Client: The target is a bacterial acylphosphatase, with this sequence: MNTVHQHIIVIGLVQGVGFRYFAVMQARRLGIAGWVRNRRDGSVEVDAQGDDEAVDAFVSALRQGPRWAEVQQVKVTDLAVDDGILYGFSVRAD

The starting minibinder is: PTAFERRLDAAIAGMTEEQAELYIFEEFEAAVMAELLRRKDALGLTYQEVDEVFDDIIDEQSNALTQRVLARQRAARQ

The two are predicted to dock like this:
């Protein structure tokens, strides 16, 4: 099992469509720790840590998005694994 | 449970919990957006404000709704 930590920016018509809760649902299903928030530029920002296959599946779910989202781009940056990120996935205040 | 919740109960009777979670989410989103748009002018909201209120309602209320509905599904299967 390989743990990865990724910073993810989701670009498109992605606010006002329940994207944050969608991310919470997917993260719970896949065992992803981290958080999601809306950015002022209209993008959705996600921090995700978990098993490499689970994070890959999670990013794939974000590329699809919830029913009314129109995801245009997903930017992924690898980060160092953070041993302090061990549990839970939540909406972070903007 | 509300009339809306009773309709959810009926619809998810044969679903897995994973299928039910997605179904509840999508139905709740549709219901919330329809109600906000119906009330938009009376509430003095812009379309941008509708989007912000929508996201907050979904964040704040979806989990509790989902857990109530799933709990009834589990009890019915006892």
């Amino acid at each position: 099992m390989n743990t990865v930590h990724q910073h993810i920016i989701v670009i498109g018509l992605v606010q006002g469509v329940g994207f944050r809760y969608f991310a919470v649902m997917q993260a719970r299903r896949l065992g992803i720790a981290g958080w999601v928030r809306n950015r002022r530029d209209g993008s959705v920002e996600v921090d995700a840590q978990g098993d490499d296959e689970a994070v890959d599946a999670f990013v794939s779910a974000l590329r699809q998005g919830p029913r009314w989202a129109e995801v245009q781009q997903v930017k992924v940056t690898d980060l160092a694994v953070d041993d302090g990120i061990l549990y839970g996935f939540s909406v972070r205040a903007d | 449970p509300t009339a809306f919740e009773r309709r959810l109960d009926a619809a998810i009777a044969g679903m897995t919990e994973e299928q039910a979670e997605l179904y509840i989410f999508e139905e709740f989103e549709a219901a919330v957006m329809a109600e906000l748009l119906r009330r938009k002018d009376a509430l003095g909201l812009t379309y941008q404000e509708v989007d912000e209120v929508f996201d907050d309602i979904i964040d704040e209320q979806s989990n509790a709704l989902t857990q109530r509905v799933l709990a009834r599904q589990r009890a019915a299967r006892q």

Consultant: All structures and binding outcomes here are computed predictions, not assay measurements.

Client: The first mutant changes binder phenylalanine 25 to threonine. What happens?

Consultant: Phe25, on helix 2, rests against the target's Tyr21, Phe22, Met25 and Pro66. The replacement is predicted to weaken binding greatly. No reliable complex emerges, probably because threonine is too small and polar to cover this hydrophobic patch.

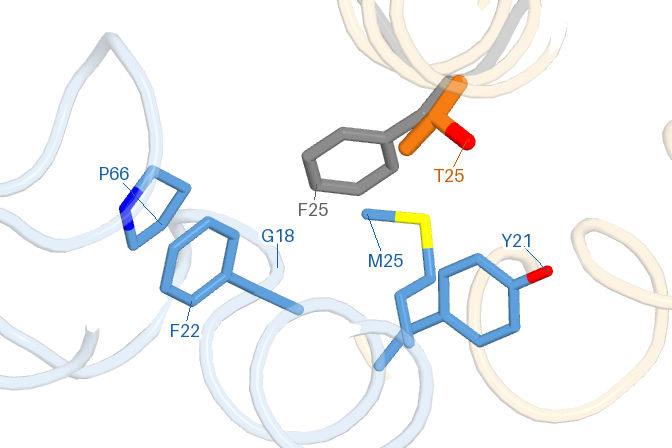
Phenylalanine 25 (gray) to threonine (orange), overlaid on the earlier pose, with target residues including Tyr21, Phe22 and Met25 in blue. In every panel, a dashed line is a polar contact in that particular model; only those that persist from model to model count as bonds in the text.

Client: What about aspartate 55 to leucine?

Consultant: Asp55, on binder helix 3, hydrogen-bonds to the backbone of the target's Gly16, Val17 and Gly18. This mutant ranks far lower than the start, and its placement is uncertain. A carboxylate suits a loop's backbone NH groups, and leucine presumably leaves them without partners.

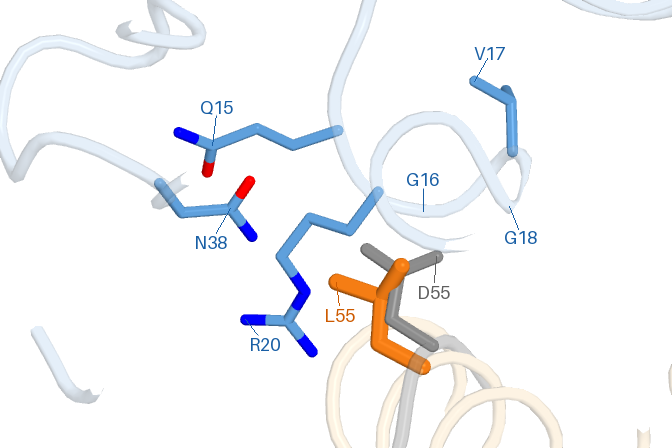
Aspartate 55 to leucine, overlaid on the earlier pose beside target Gly16, Val17 and Gly18.

Client: And glutamate 26 to tryptophan?

Consultant: Glu26, on helix 2, lies against the target's Arg67. The modelled interaction gets much weaker, with no dependable binding arrangement. Losing a negative charge near arginine may matter, as may the bulk of the indole.

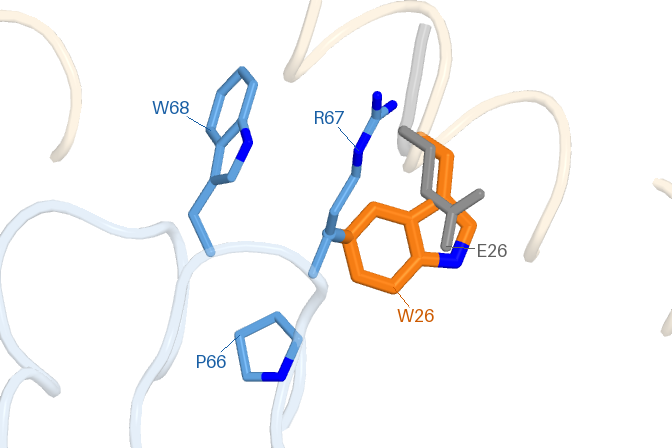
Glutamate 26 to tryptophan, near target Pro66, Arg67 and Trp68.

Client: How does threonine 66 to isoleucine fare?

Consultant: The binder's Thr66, on helix 3, only grazes the target's Tyr21. The mutant ranks higher and becomes the best design so far. Ile66 sits against that ring, and binder Asn63 gains contact with it too. A more hydrophobic side chain likely suits the aromatic surface.

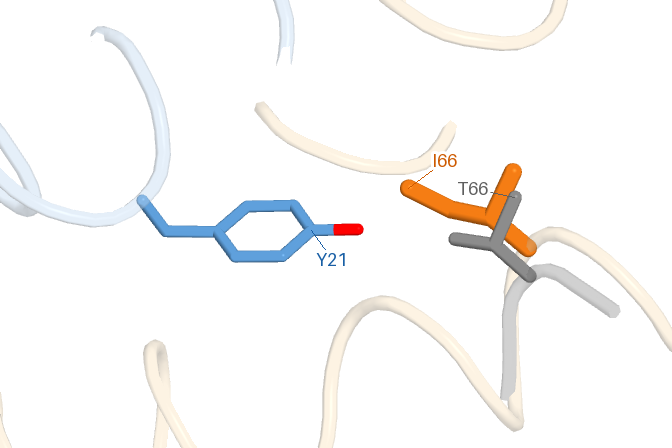
Threonine 66 to isoleucine, beside target Tyr21.

Client: With Ile66 in place, what does glutamate 29 to lysine do?

Consultant: Glu29, on helix 2, hydrogen-bonds to the target's Gly18 backbone and leans on its Trp68. The replacement is predicted to be strongly deleterious and is dropped. The binder cannot be placed with confidence, perhaps because this design depends on that hydrogen bond.

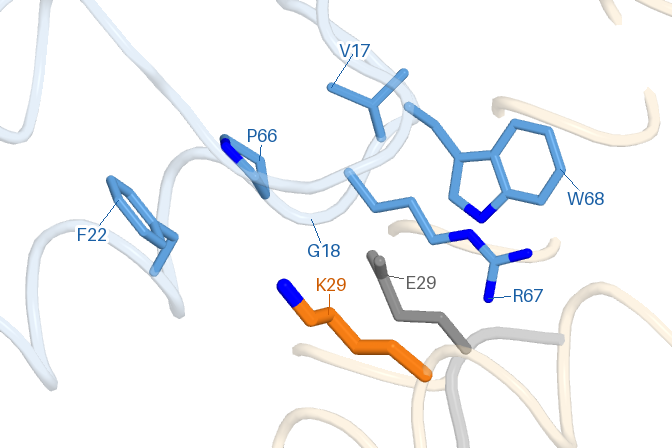
Glutamate 29 to lysine, near target Gly18, Arg67 and Trp68.

Client: What about aspartate 51 to glycine?

Consultant: Asp51, on helix 3, contacts the target's Gly16. This mutant is superior by the score, so Gly51 joins Ile66. Glycine hardly reaches Gly16, but binder Met33 and Phe54 now meet the target's Trp68, while binder Glu29 loses its bond to target Gly18. Removing the side chain may let the helices settle differently against these loops.

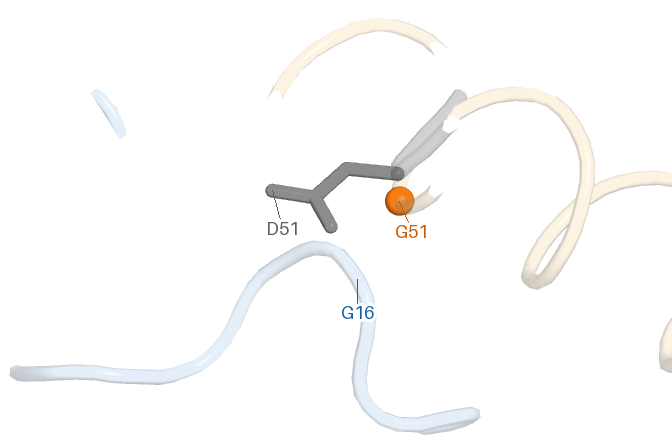
Aspartate 51 to glycine, beside target Gly16.

Client: And phenylalanine 54 to tyrosine?

Consultant: Phe54, on helix 3, touches the target's Gly16, Val17 and Trp68. The mutant ranks far below the best design so far. Tyr54 keeps the first two contacts but loses Trp68. The added hydroxyl may be hard to accommodate, displacing the ring.

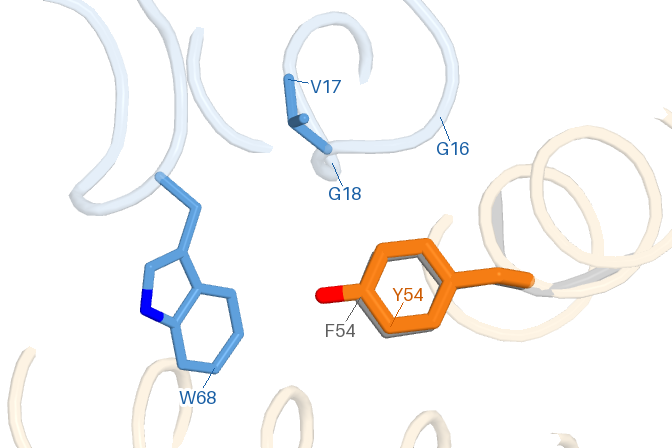
Phenylalanine 54 to tyrosine, near target Gly16, Val17 and Trp68.

Client: What comes of aspartate 55 to lysine?

Consultant: Asp55 still holds the target backbone from Gly16 to Gly18. Lysine is predicted to weaken binding severely, and no trustworthy pose results. Its long, positive side chain cannot accept hydrogen bonds, which probably makes it a poor partner for this loop.

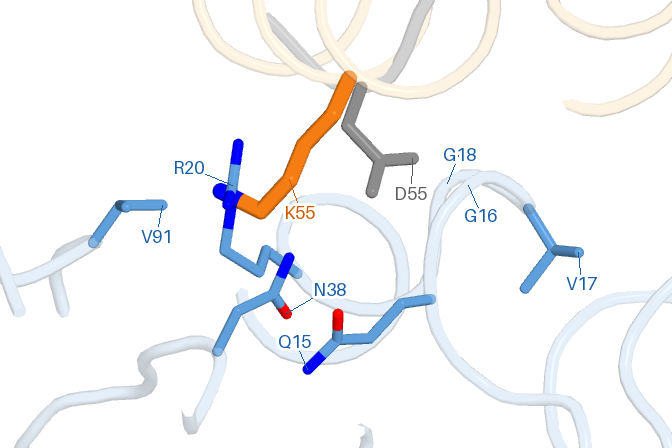
Aspartate 55 to lysine, overlaid on the earlier pose near target Gly16, Val17, Gly18 and Arg20.

Client: What about glutamate 29 to lysine in the design carrying Gly51?

Consultant: Here Glu29 touches the target's Trp68 but has no bond to its Gly18. The modelled interaction gets stronger, making this the best design so far. Lys29 keeps the Trp68 contact and hydrogen-bonds to the backbone of target Val17 and Arg67, presumably through their carbonyls. Binder Asp55 gains a bond to target Asn38, and binder Glu26 now bonds to Arg67's backbone instead of using its own. Binder Asn63 stops resting on target Tyr21.

Only position 51 distinguishes this from the earlier lysine mutant. Gly51 may have freed position 29 to serve as a hydrogen-bond donor.

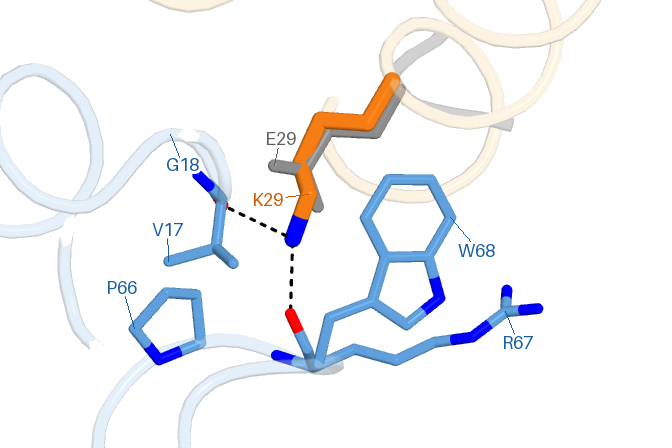
Glutamate 29 to lysine, near target Val17, Arg67 and Trp68.

Client: Keeping Lys29, how does aspartate 55 to tryptophan do?

Consultant: Asp55 now bonds to the target's Asn38 as well as its Gly16, Val17 and Gly18. The mutant is far inferior by the score and has no convincing docked position. Tryptophan likely crowds the loop while forfeiting the carboxylate's hydrogen bonds.

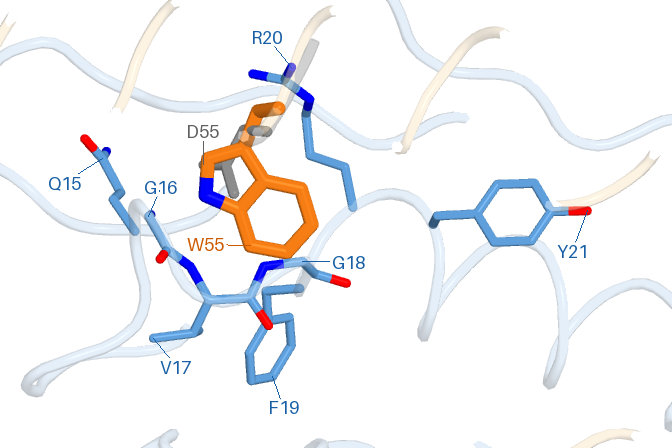
Aspartate 55 to tryptophan, overlaid on the earlier pose beside target Gln15 through Tyr21.

Client: And glutamate 18 to aspartate?

Consultant: The binder's Glu18, on helix 2, lies along the target's Arg29 and forms a salt bridge with it. The replacement is predicted to be neutral, so Glu18 stays. The shorter Asp18 scarcely reaches the arginine, suggesting that the bridge contributes little.

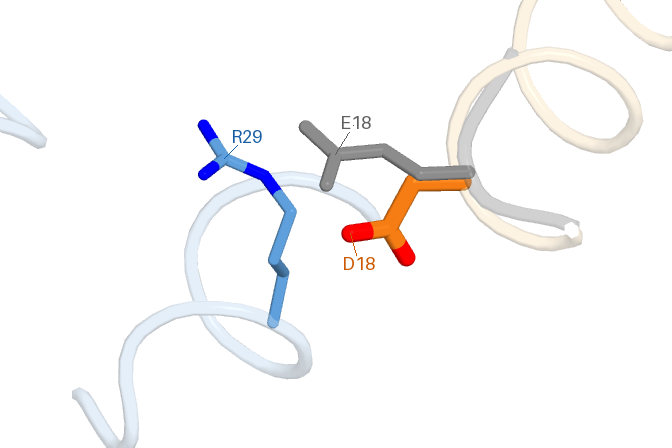
Glutamate 18 to aspartate, beside target Arg29.

Client: What does isoleucine 58 to tyrosine do?

Consultant: Ile58, on helix 3, nestles against the target's Tyr21. The modelled interaction gets far weaker. The complex is too uncertain to assign new contacts, but a larger ring with a polar tip plausibly does not fit the space isoleucine fills.

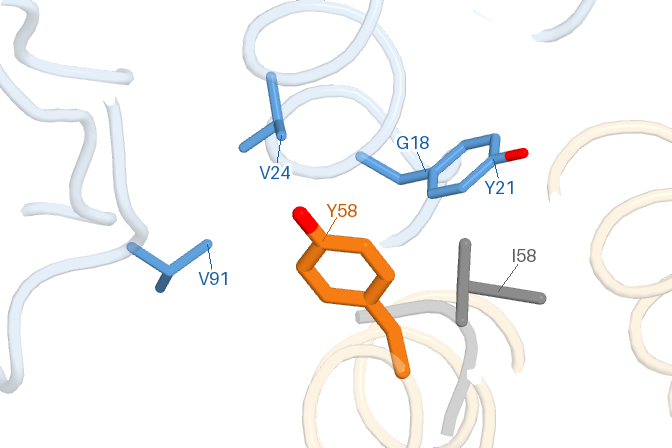
Isoleucine 58 to tyrosine, near target Gly18, Tyr21, Val24 and Val91.

Client: How about phenylalanine 54 to histidine?

Consultant: Phe54 still meets the target's Gly16, Val17 and Trp68. This mutant ranks about level with the best design so far and is not kept. His54 only brushes those residues and Gly18. Binder Ala30 gains contact with Trp68, while binder Asp55 loses its bond to target Asn38. Since histidine is tolerated despite looser contact, tyrosine's problem may be its length more than its polarity or the lost Trp68 contact.

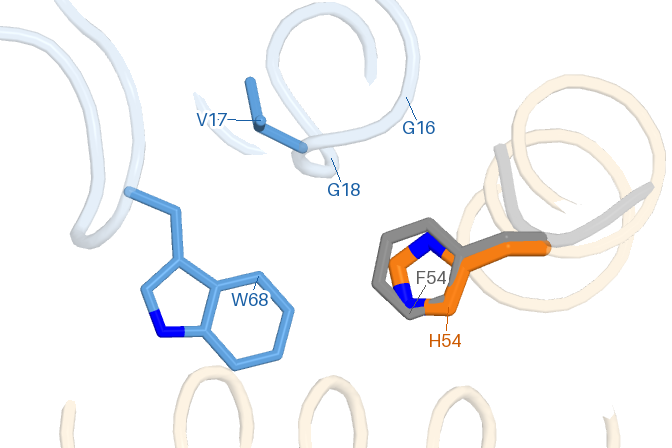
Phenylalanine 54 to histidine, near target Gly16, Val17, Gly18 and Trp68.

Client: And glutamate 18 to isoleucine?

Consultant: Glu18 has its salt bridge to the target's Arg29. Predicted binding is essentially unchanged, and glutamate is retained. Ile18 lies against the arginine without pairing charges, again implying that the bridge is dispensable.

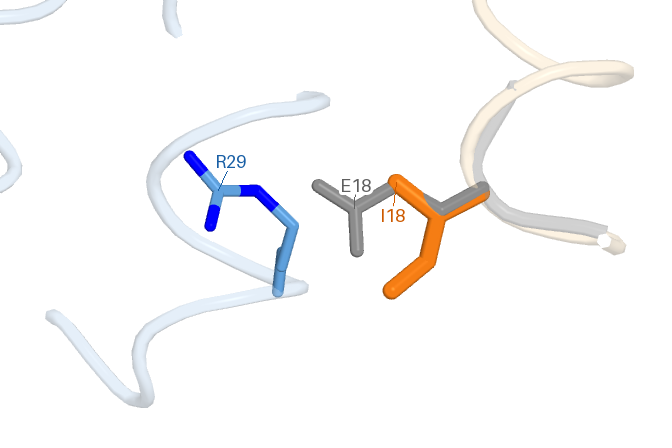
Glutamate 18 to isoleucine, beside target Arg29.

Client: What happens with aspartate 56 to tryptophan?

Consultant: Asp56, on helix 3, forms a salt bridge with the target's Arg20. The mutant is comparable by the score, so Asp56 remains. Trp56 just skims Arg20, and binder Asn63 again rests on target Tyr21. Binder Asp59 also pairs with Arg20, which may cushion the loss.

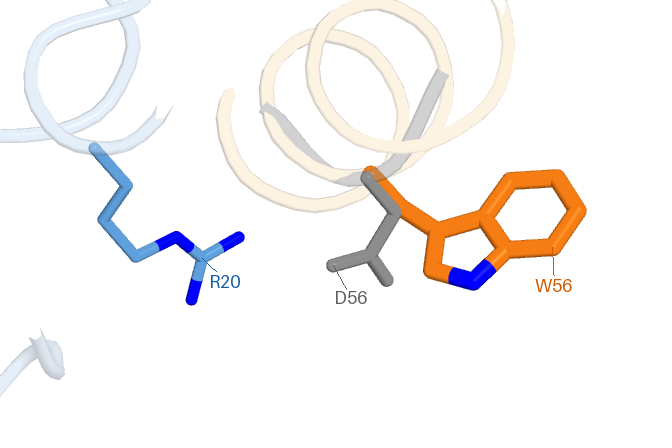
Aspartate 56 to tryptophan, beside target Arg20.

Client: What about glutamate 27 to aspartate?

Consultant: Glu27, on helix 2, has only marginal contact with the target's Arg67. The replacement is predicted to be neutral and is not carried forward. Asp27 makes no consistent target contact, though binder Asn63 settles against target Tyr21 here too. Position 27 seems peripheral.

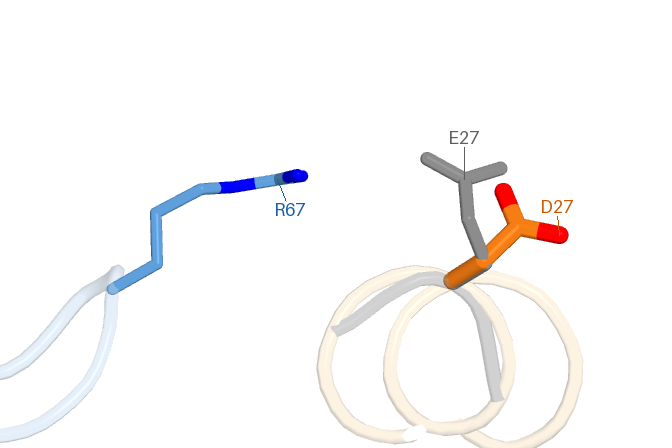
Glutamate 27 to aspartate, near target Arg67.

Client: Which design is best overall?

Consultant: It combines threonine 66 to isoleucine, aspartate 51 to glycine and glutamate 29 to lysine. It ranks far higher than the start, and its interface is confidently predicted. Its sequence is: PTAFERRLDAAIAGMTEEQAELYIFEEFKAAVMAELLRRKDALGLTYQEVGEVFDDIIDEQSNALIQRVLARQRAARQ

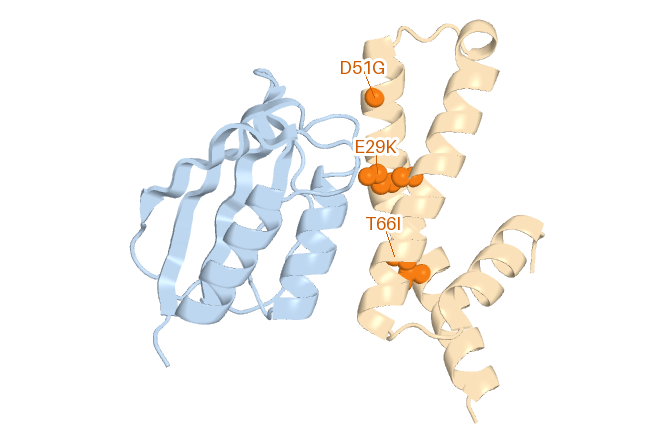
The final complex, with the target pale blue, the binder pale orange and side chains that differ from the start as orange spheres.

Client: So what does this target want from a binder?

Consultant: The predictions favor hydrogen bonds to its loop backbones, alongside well-fitted hydrophobic contacts. Binder Asp55 engages the target's Gly16 to Gly18, and leucine, lysine and tryptophan there all rank far lower. Binder Lys29 bonds to target Val17 and Arg67, but is favored only with glycine rather than aspartate at binder position 51.

They also favor aromatic Phe25 on the target's patch around Phe22, aliphatic Ile58 against its Tyr21, and acidic Glu26 beside its Arg67. Isoleucine is preferred to threonine at binder position 66, although its Tyr21 contact is not evident in the final model. Position 54 accepts phenylalanine or histidine, while positions 18, 27 and 56 tolerate the replacements tried.

The predictions argue against giving up the Asp55 carboxylate, putting a small polar residue at 25, or introducing tryptophan at 26 or tyrosine at 54 or 58.